A binding site made of helices, a short strand and flexible loops poses a mixed chemical problem. Its hydrocarbon side chains favor burial, while its charged groups, amides and exposed backbone need new partners if they are to give up water. The site considered here belongs to a YaaL family protein from Bittarella massiliensis, possibly one domain of it, and the binder is a nanobody of 120 residues. All structures and binding effects described are computed, and none has been measured.

The target sequence is: MEAIIKARASARDWLRRAKGEEQPSDLEQILGDIARTNDELAAAVNRFNFSCDDLLIDAAAFEMQALESRLAFLYRKAKEKGLHIGAQG

The starting nanobody is: DVQLVESGGGLVQPGGSLRLSCAASGDISSNPMLGWYRQAPGKQRELVATIMNVIKILYADSVKGRFTISRDNAKNTVYLQMNSLRPEDTAVYYCNAARDVDATGLILYWGQGTLVTVSS

The predicted pose of the binder on its target:
Amino acid sequence: MEAIIKARASARDWLRRAKGEEQPSDLEQILGDIARTNDELAAAVNRFNFSCDDLLIDAAAFEMQALESRLAFLYRKAKEKGLHIGAQG
Amino acid sequence: DVQLVESGGGLVQPGGSLRLSCAASGDISSNPMLGWYRQAPGKQRELVATIMNVIKILYADSVKGRFTISRDNAKNTVYLQMNSLRPEDTAVYYCNAARDVDATGLILYWGQGTLVTVSS
Repeated sequence: MEAIIKARASARDWLRRAKGEEQPSDLEQILGDIARTNDELAAAVNRFNFSCDDLLIDAAAFEMQALESRLAFLYRKAKEKGLHIGAQG
Repeated sequence: DVQLVESGGGLVQPGGSLRLSCAASGDISSNPMLGWYRQAPGKQRELVATIMNVIKILYADSVKGRFTISRDNAKNTVYLQMNSLRPEDTAVYYCNAARDVDATGLILYWGQGTLVTVSS
């Protein structure tokens, strides 16, 4: 089941490319990775704030540290491409 | 499919302002990343601004302090407020939606573009 779902997603992606739809650039892939990592970090922060078990709190803290390091790497890559983090609206 | 409708382009004097709008519709339940790119004659298309979620916004260094991207979630519309416009900002501006279809894929959708001309 899982392999069939992944195969269908790949086929749809290939068909979009064949229709002349644009592939994501290196920059767009970096942006997608930042967005996904930020979502993971928000979830880890929530677990840290609302878990009632010390071991689960510890696990969330380690997850946050790892995700923050990943974000730092990704933001460095974005800065190499001439981008900066904007002011919050 | 995601559909994007842009508006707000036009001719403006240097130092002036314009506000671009992009209404997104279609398969947007995944809350796609929305943004603006531009392409000037003879240049490659470049990212201007993207809003990843409510918390994170990225801008090109070339528009620092002059452009502001915002999103109205109720209308599924993204805006680009362009202030202190310069002739170098002259380009066709494209709205972009990036949707994550699976863990490894990113699907891009583009509007038709709206022309911004900054000239005396």

Residues are numbered sequentially along each chain, without an antibody numbering scheme. Swaps are always in the binder, and target residues are identified as such. Each mutant is built on and compared with the reference, the best design so far. Initially this is the starting nanobody, which the model cannot place on the target with confidence.

Lys56Phe, in the binder's CDR2 loop, leaves the predicted likelihood of binding about the same. The new ring lies against target Asn38 and Tyr75, a reasonable setting for an aromatic group, but this brings no clear gain and the swap is not kept.

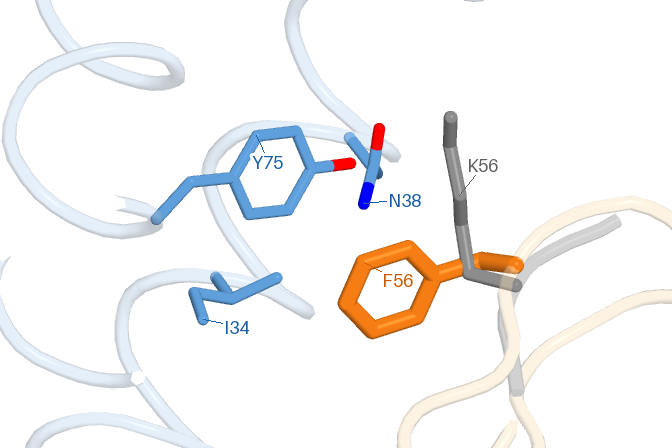
Lys56Phe beside target Ile34, Asn38 and Tyr75, with the old side chain gray, the new one orange and target residues blue. Each close-up shows one of several predicted models, with close polar atoms joined by dashes; the discussion ignores those that don't recur across predictions.

Met52Ile, also in CDR2, makes the nanobody far more likely to bind, by the model. Where methionine gave no reliable placement, isoleucine settles against target Leu31, Ile34 and Ala35. Its stiffer, branched side chain probably fits this nonpolar helical patch more closely. This mutant becomes the reference.

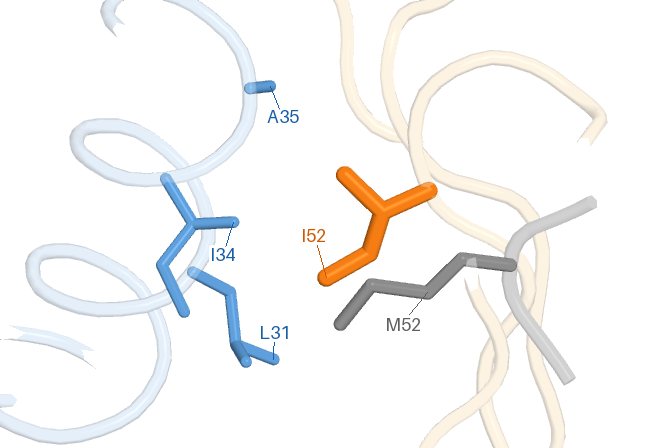
Met52Ile with target Leu31, Ile34 and Ala35.

With Met33Leu/Ala103Gly/Thr104His, the model finds binding more likely again. In CDR1, Leu33 keeps methionine's contact with target Leu31 but not with Gly32. In CDR3, a backbone hydrogen bond from position 103 to target Arg36 disappears, as does the slight touch from 104. Binder Ile52, Lys56 and Asp100 also lose packing against target Leu31, Tyr75 and Arg36, respectively. These losses do not explain the gain, and no single swap can be credited. All three enter the reference.

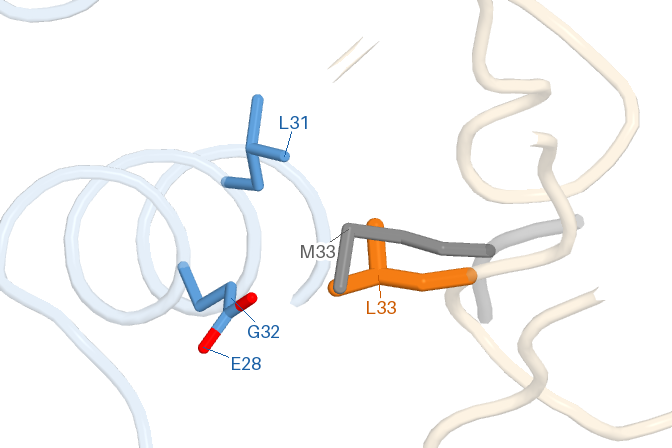
Met33Leu with target Glu28, Leu31 and Gly32.

The mutant Thr50Phe/Leu58Phe/Leu106Asn is far less likely to bind, by the model, and has no dependable pose. In the reference, Thr50 meets target Leu31, Leu58 rests on target Tyr75 and Ile85, and Leu106 covers target Glu28 and Gly32. The two rings may crowd the interface, or the polar asparagine may replace leucine poorly.

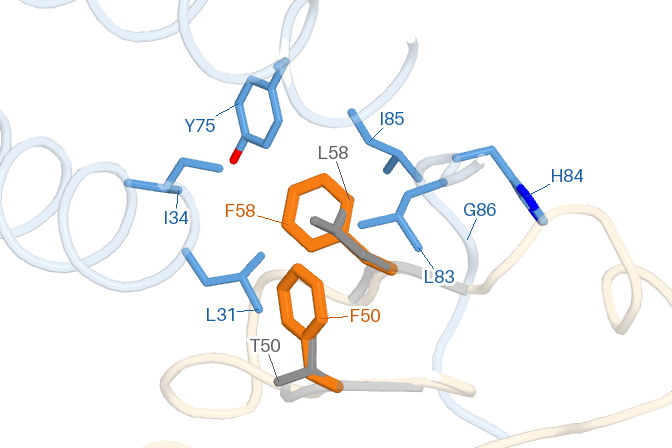
Leu58Phe and Thr50Phe, laid onto the reference pose, near target Leu31, Tyr75 and Ile85.

Leu33Tyr/Ile52Val/Asp100Ser also makes predicted binding much less likely, with no convincing complex. Asp100 only grazed target Arg36, so suspicion falls on the other swaps: tyrosine adds bulk beside target Leu31, and valine removes a carbon from the side chain against target Ile34 and Ala35.

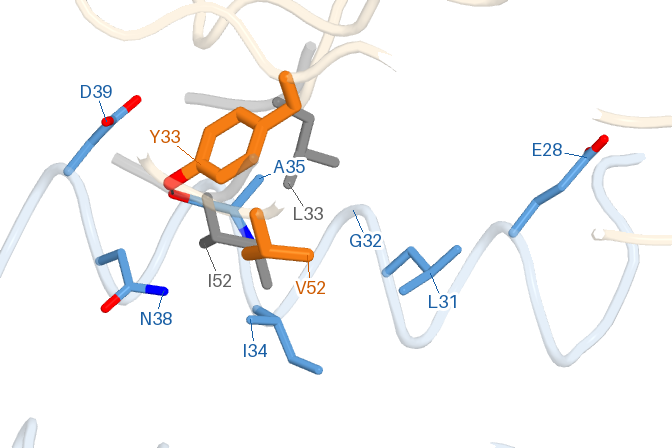
Leu33Tyr and Ile52Val near target Leu31, Gly32, Ile34 and Ala35.

For Asp100Tyr, the modelled chance of binding is essentially unchanged. Tyrosine reaches further than aspartate, lying against target Gly32 and Arg36 and hydrogen bonding to target Asp33, while binder Pro32 and Leu33 gain packing on target Ala35. Added contacts evidently do not guarantee a better prediction, and the reference stays.

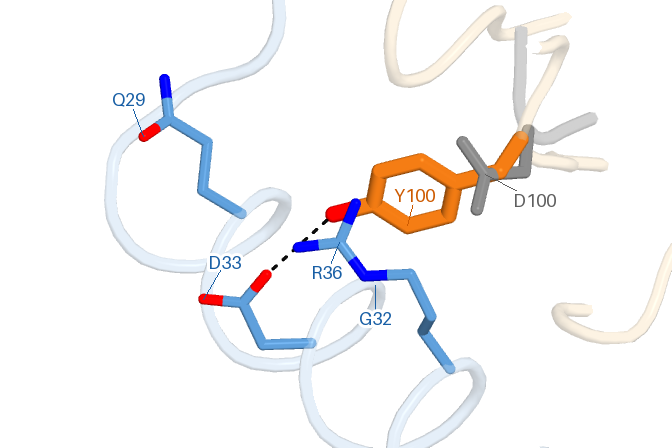
Asp100Tyr with target Gln29, Gly32, Asp33 and Arg36.

Asn53His/Ile57Phe is less likely to bind, by the model, and is set aside. Histidine preserves asparagine's hydrogen bonds to target Asp39 and the Ala35 backbone and adds packing on Asp39, but loses the bond to target Asn38. Phe57, like isoleucine, pairs its backbone with target Gly86 and touches Gln88. The small amide at 53 may therefore suit its polar neighbors better, although a cost from Phe57 cannot be excluded.

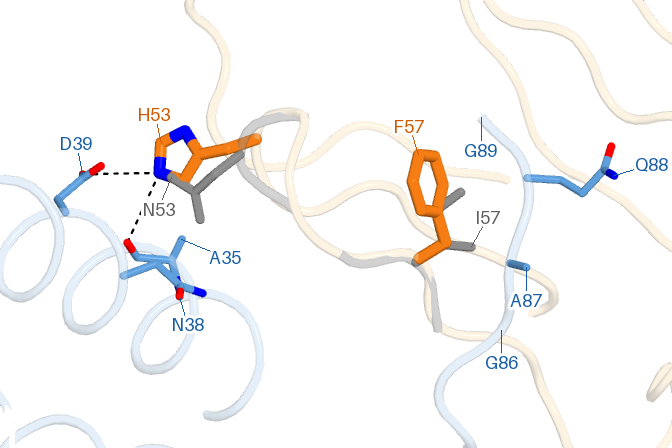
Ile57Phe and Asn53His near target Ala35, Asn38, Asp39, Gly86 and Gln88.

The model rates Ile52Thr/Lys56Ile/Leu108Gln far less likely to bind. The pose shifts, and the polar Thr52 merely brushes target Ile34 and Asn38. Ile56 packs more extensively than lysine, against target Ile34, Asn38, Leu71 and Tyr75, while Gln108 trades leucine's packing on target Pro24 and Glu28 for a hydrogen bond to Glu28. In the binder framework, Tyr37 loses its hold on target Glu28 and Arg45 its salt bridge to target Glu22. The new contacts apparently cannot repay these losses.

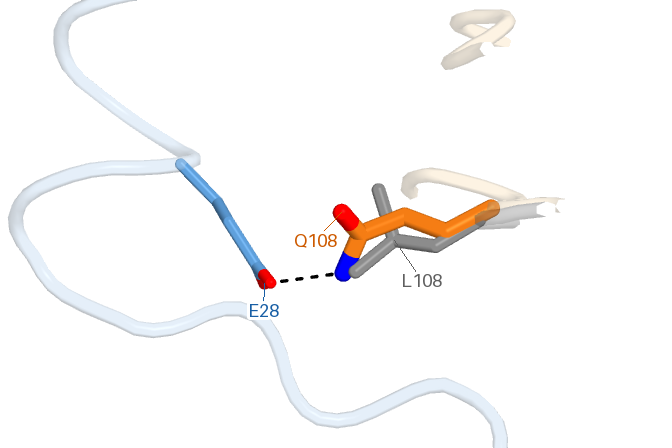
Leu108Gln beside target Glu28, with the old binder laid onto the new pose.

Pro32Val/Ile52Leu/Asn53Met leaves the nanobody far less likely to bind in the model, with its position uncertain. Pro32 had little contact with target Ala35 but may shape CDR1. Leucine moves the branch point at 52, and methionine cannot reproduce the side-chain hydrogen bonds of Asn53. Any of these could be responsible.

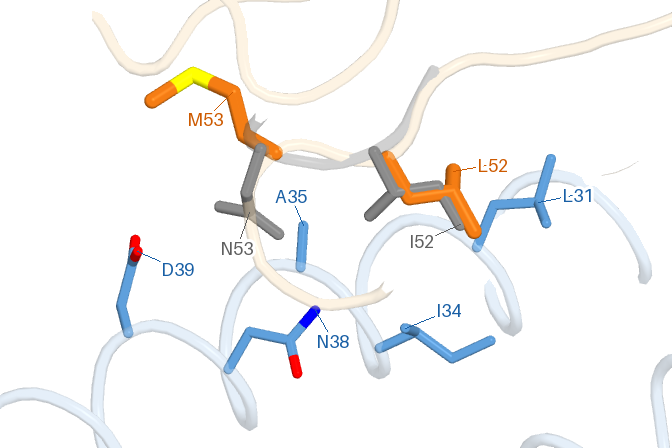
Asn53Met and Ile52Leu, laid onto the reference pose, near target Ile34, Ala35, Asn38 and Asp39.

Ile52Phe alone makes binding much less likely, by the model, and no trustworthy pose remains. The ring presumably cannot fit where isoleucine meets target Ile34 and Ala35. Since methionine also fares poorly here, the patch seems to demand a particular shape as well as nonpolar character.

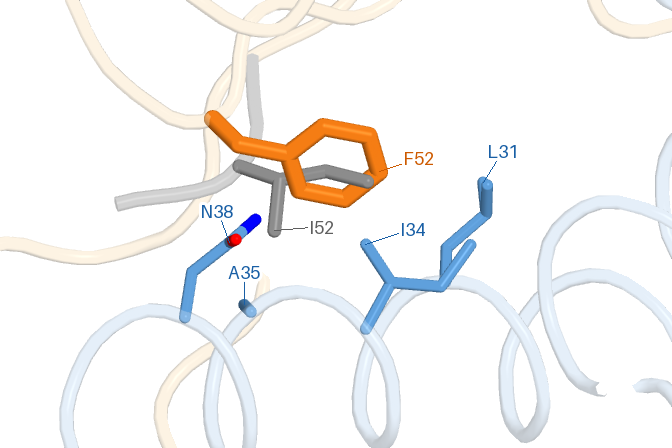
Ile52Phe with target Leu31, Ile34, Ala35 and Asn38.

With Leu58Asn/Leu108Ser, the predicted likelihood of binding falls steeply and the complex is no longer well defined. Both swaps put a polar group where leucine supplied packing, against target Tyr75 and Ile85 at position 58 and target Pro24 and Glu28 at 108. Lost hydrophobic burial is a plausible cause.

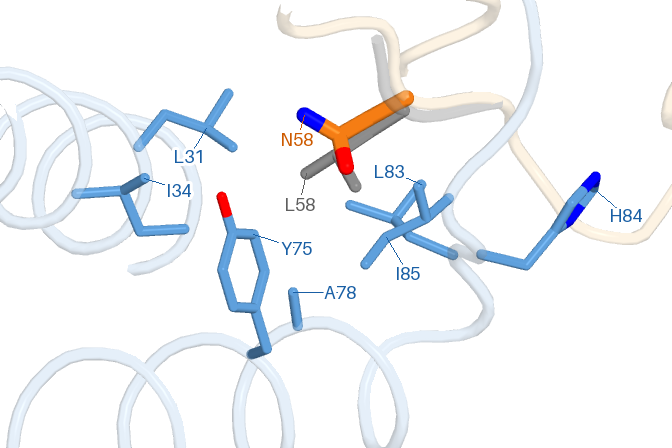
Leu58Asn, laid onto the reference pose, near target Leu31, Tyr75 and Ile85.

Lys56Arg/Leu58Trp/Leu106Arg is likewise far less likely to bind, by the model, and cannot be placed reliably. Lys56 only skimmed target Asn38 and Tyr75, so the leucines probably matter more. Tryptophan may be too large beside target Tyr75 and Ile85, and any attraction between Arg106 and target Glu28 is not enough to rescue the mutant.

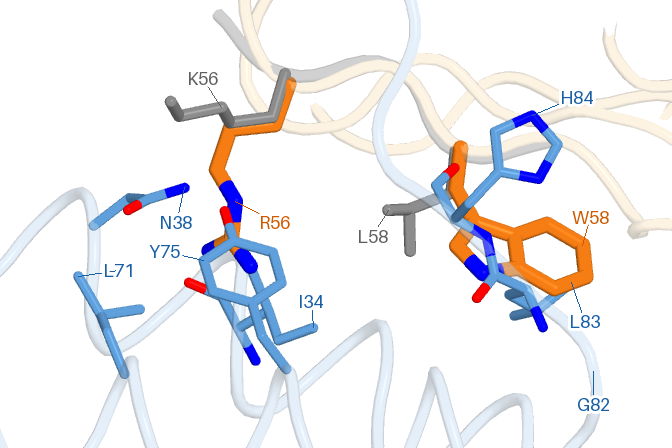
Leu58Trp and Lys56Arg, laid onto the reference pose, near target Ile34, Asn38 and Tyr75.

Asn31Phe, in CDR1, makes the design more likely to bind, according to the model. Neither side chain touches the target consistently, so contacts offer no explanation, and an effect on loop conformation is only conjecture. The swap joins the reference.

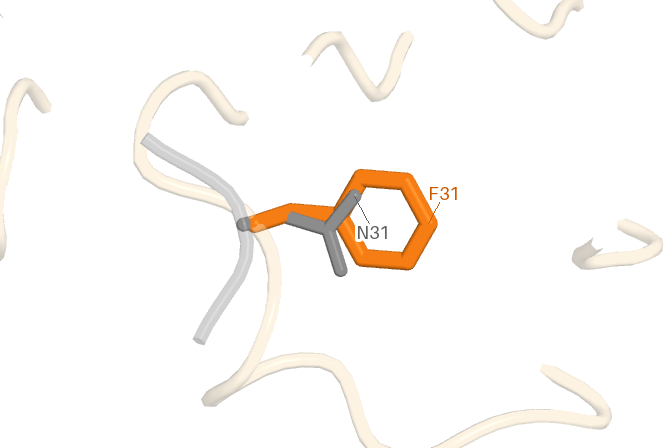
Asn31Phe, with the old binder laid onto the new pose and no target residue close enough to draw.

For Leu33Arg/Ile57Leu/Leu58Val, the model finds binding far less likely and settles on no clear pose. Arginine puts a charge where leucine met target Leu31, and valine may be too short to reach target Tyr75 and Ile85. Leu57 could in principle retain the backbone pairing with target Gly86, but its effect is not separable.

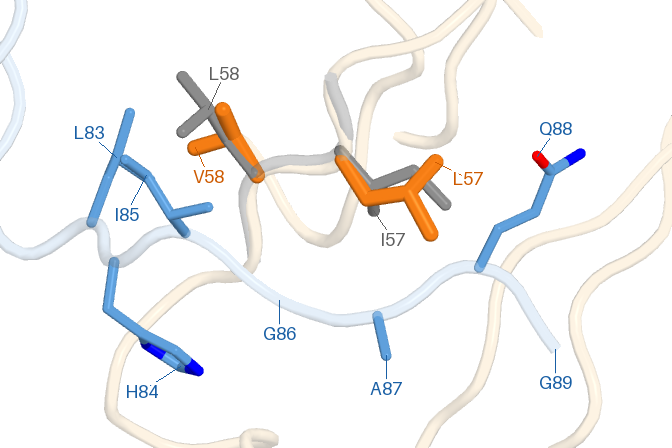
Leu58Val and Ile57Leu, laid onto the reference pose, along target Leu83 to Gly89.

Lys56Phe/Asp100Tyr is more likely to bind, by the model, and becomes the reference. Phe56 packs against target Asn38, where lysine only grazed target Tyr75. Asp100 had no lasting contact, whereas Tyr100 lies on target Gly32 and Arg36 and hydrogen bonds to Arg36 and the Gly32 backbone. Binder Ile57 gains packing on target Gly86 and Ala87, while binder Leu106 leaves target Gly32. Each swap was neutral alone in an earlier reference, so the gain may depend on their combination or on the changed background.

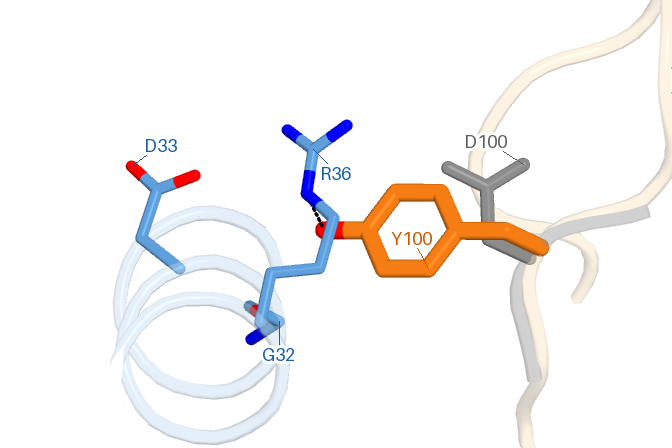
Asp100Tyr with target Gly32, Asp33 and Arg36.

Phe56Tyr/Leu58Lys/Tyr59Leu makes modelled binding far less likely, leaving no credible pose. Position 56, next to target Asn38, gains only a hydroxyl, but Lys58 brings charge to the nonpolar contact with target Tyr75 and Ile85. Leu59 removes a ring that lay on target His84 and Gly86, from a residue that also hydrogen bonded to His84 and the Ala87 backbone. The latter two swaps seem the likelier causes.

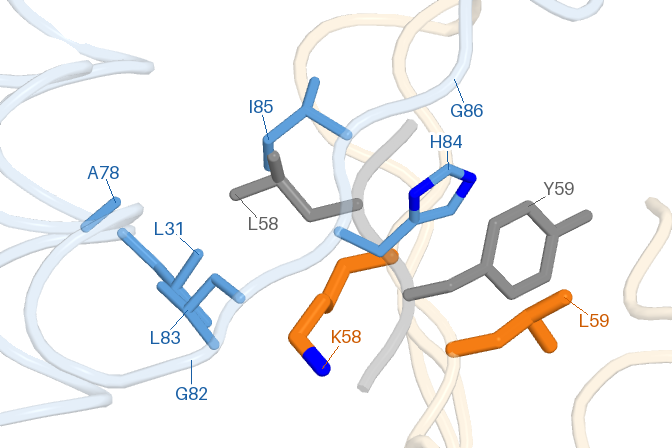
Leu58Lys and Tyr59Leu near target Leu31, His84, Ile85 and Gly86.

The best design overall carries Asn31Phe/Met33Leu/Met52Ile/Lys56Phe/Asp100Tyr/Ala103Gly/Thr104His. By the model, it is far more likely to bind than the starting nanobody, and its interface is confidently predicted.

Its sequence is: DVQLVESGGGLVQPGGSLRLSCAASGDISSFPLLGWYRQAPGKQRELVATIINVIFILYADSVKGRFTISRDNAKNTVYLQMNSLRPEDTAVYYCNAARYVDGHGLILYWGQGTLVTVSS

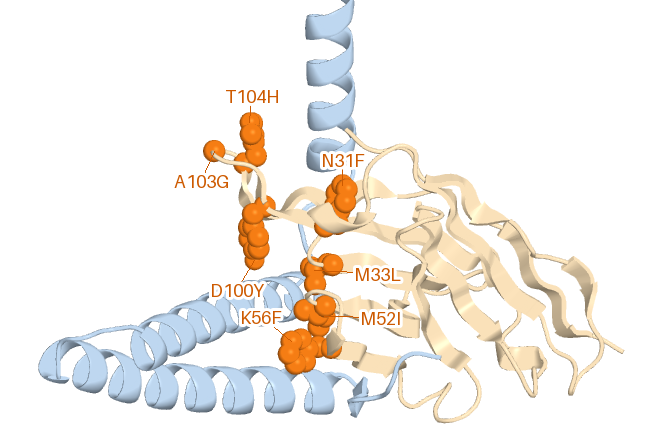
The final complex, with the target pale blue, the binder pale orange and side chains that differ from the start as orange spheres.

The predictions favor a binder that meets the target helix from Leu31 to Ala35 with modestly sized side chains: above all Ile52, supported by Leu33 and Thr50. Beside these, the amide of binder Asn53 bonds to target Asn38 and Asp39, and the pair Phe56 and Tyr100 covers target Asn38 and Arg36. Binder Ile57, Tyr59, Asp61 and Ile69 pair backbone to backbone with the target stretch from Gly82 to Gly89, while binder Leu58 rests on target Tyr75 and Ile85. Binder Leu106 and Leu108 cover target Pro24 and Glu28, with framework Tyr37 and Arg45 engaging target Glu28 and Glu22.

The predictions argue most directly against methionine or phenylalanine at binder position 52. They also disfavor replacing Leu58 with a larger, smaller or polar residue, and putting polar groups at 106 or 108, although those swaps occur only in combination. Overall, they favor closely fitted aliphatic side chains on the target's nonpolar patches, with its hydrogen bonds preserved around them.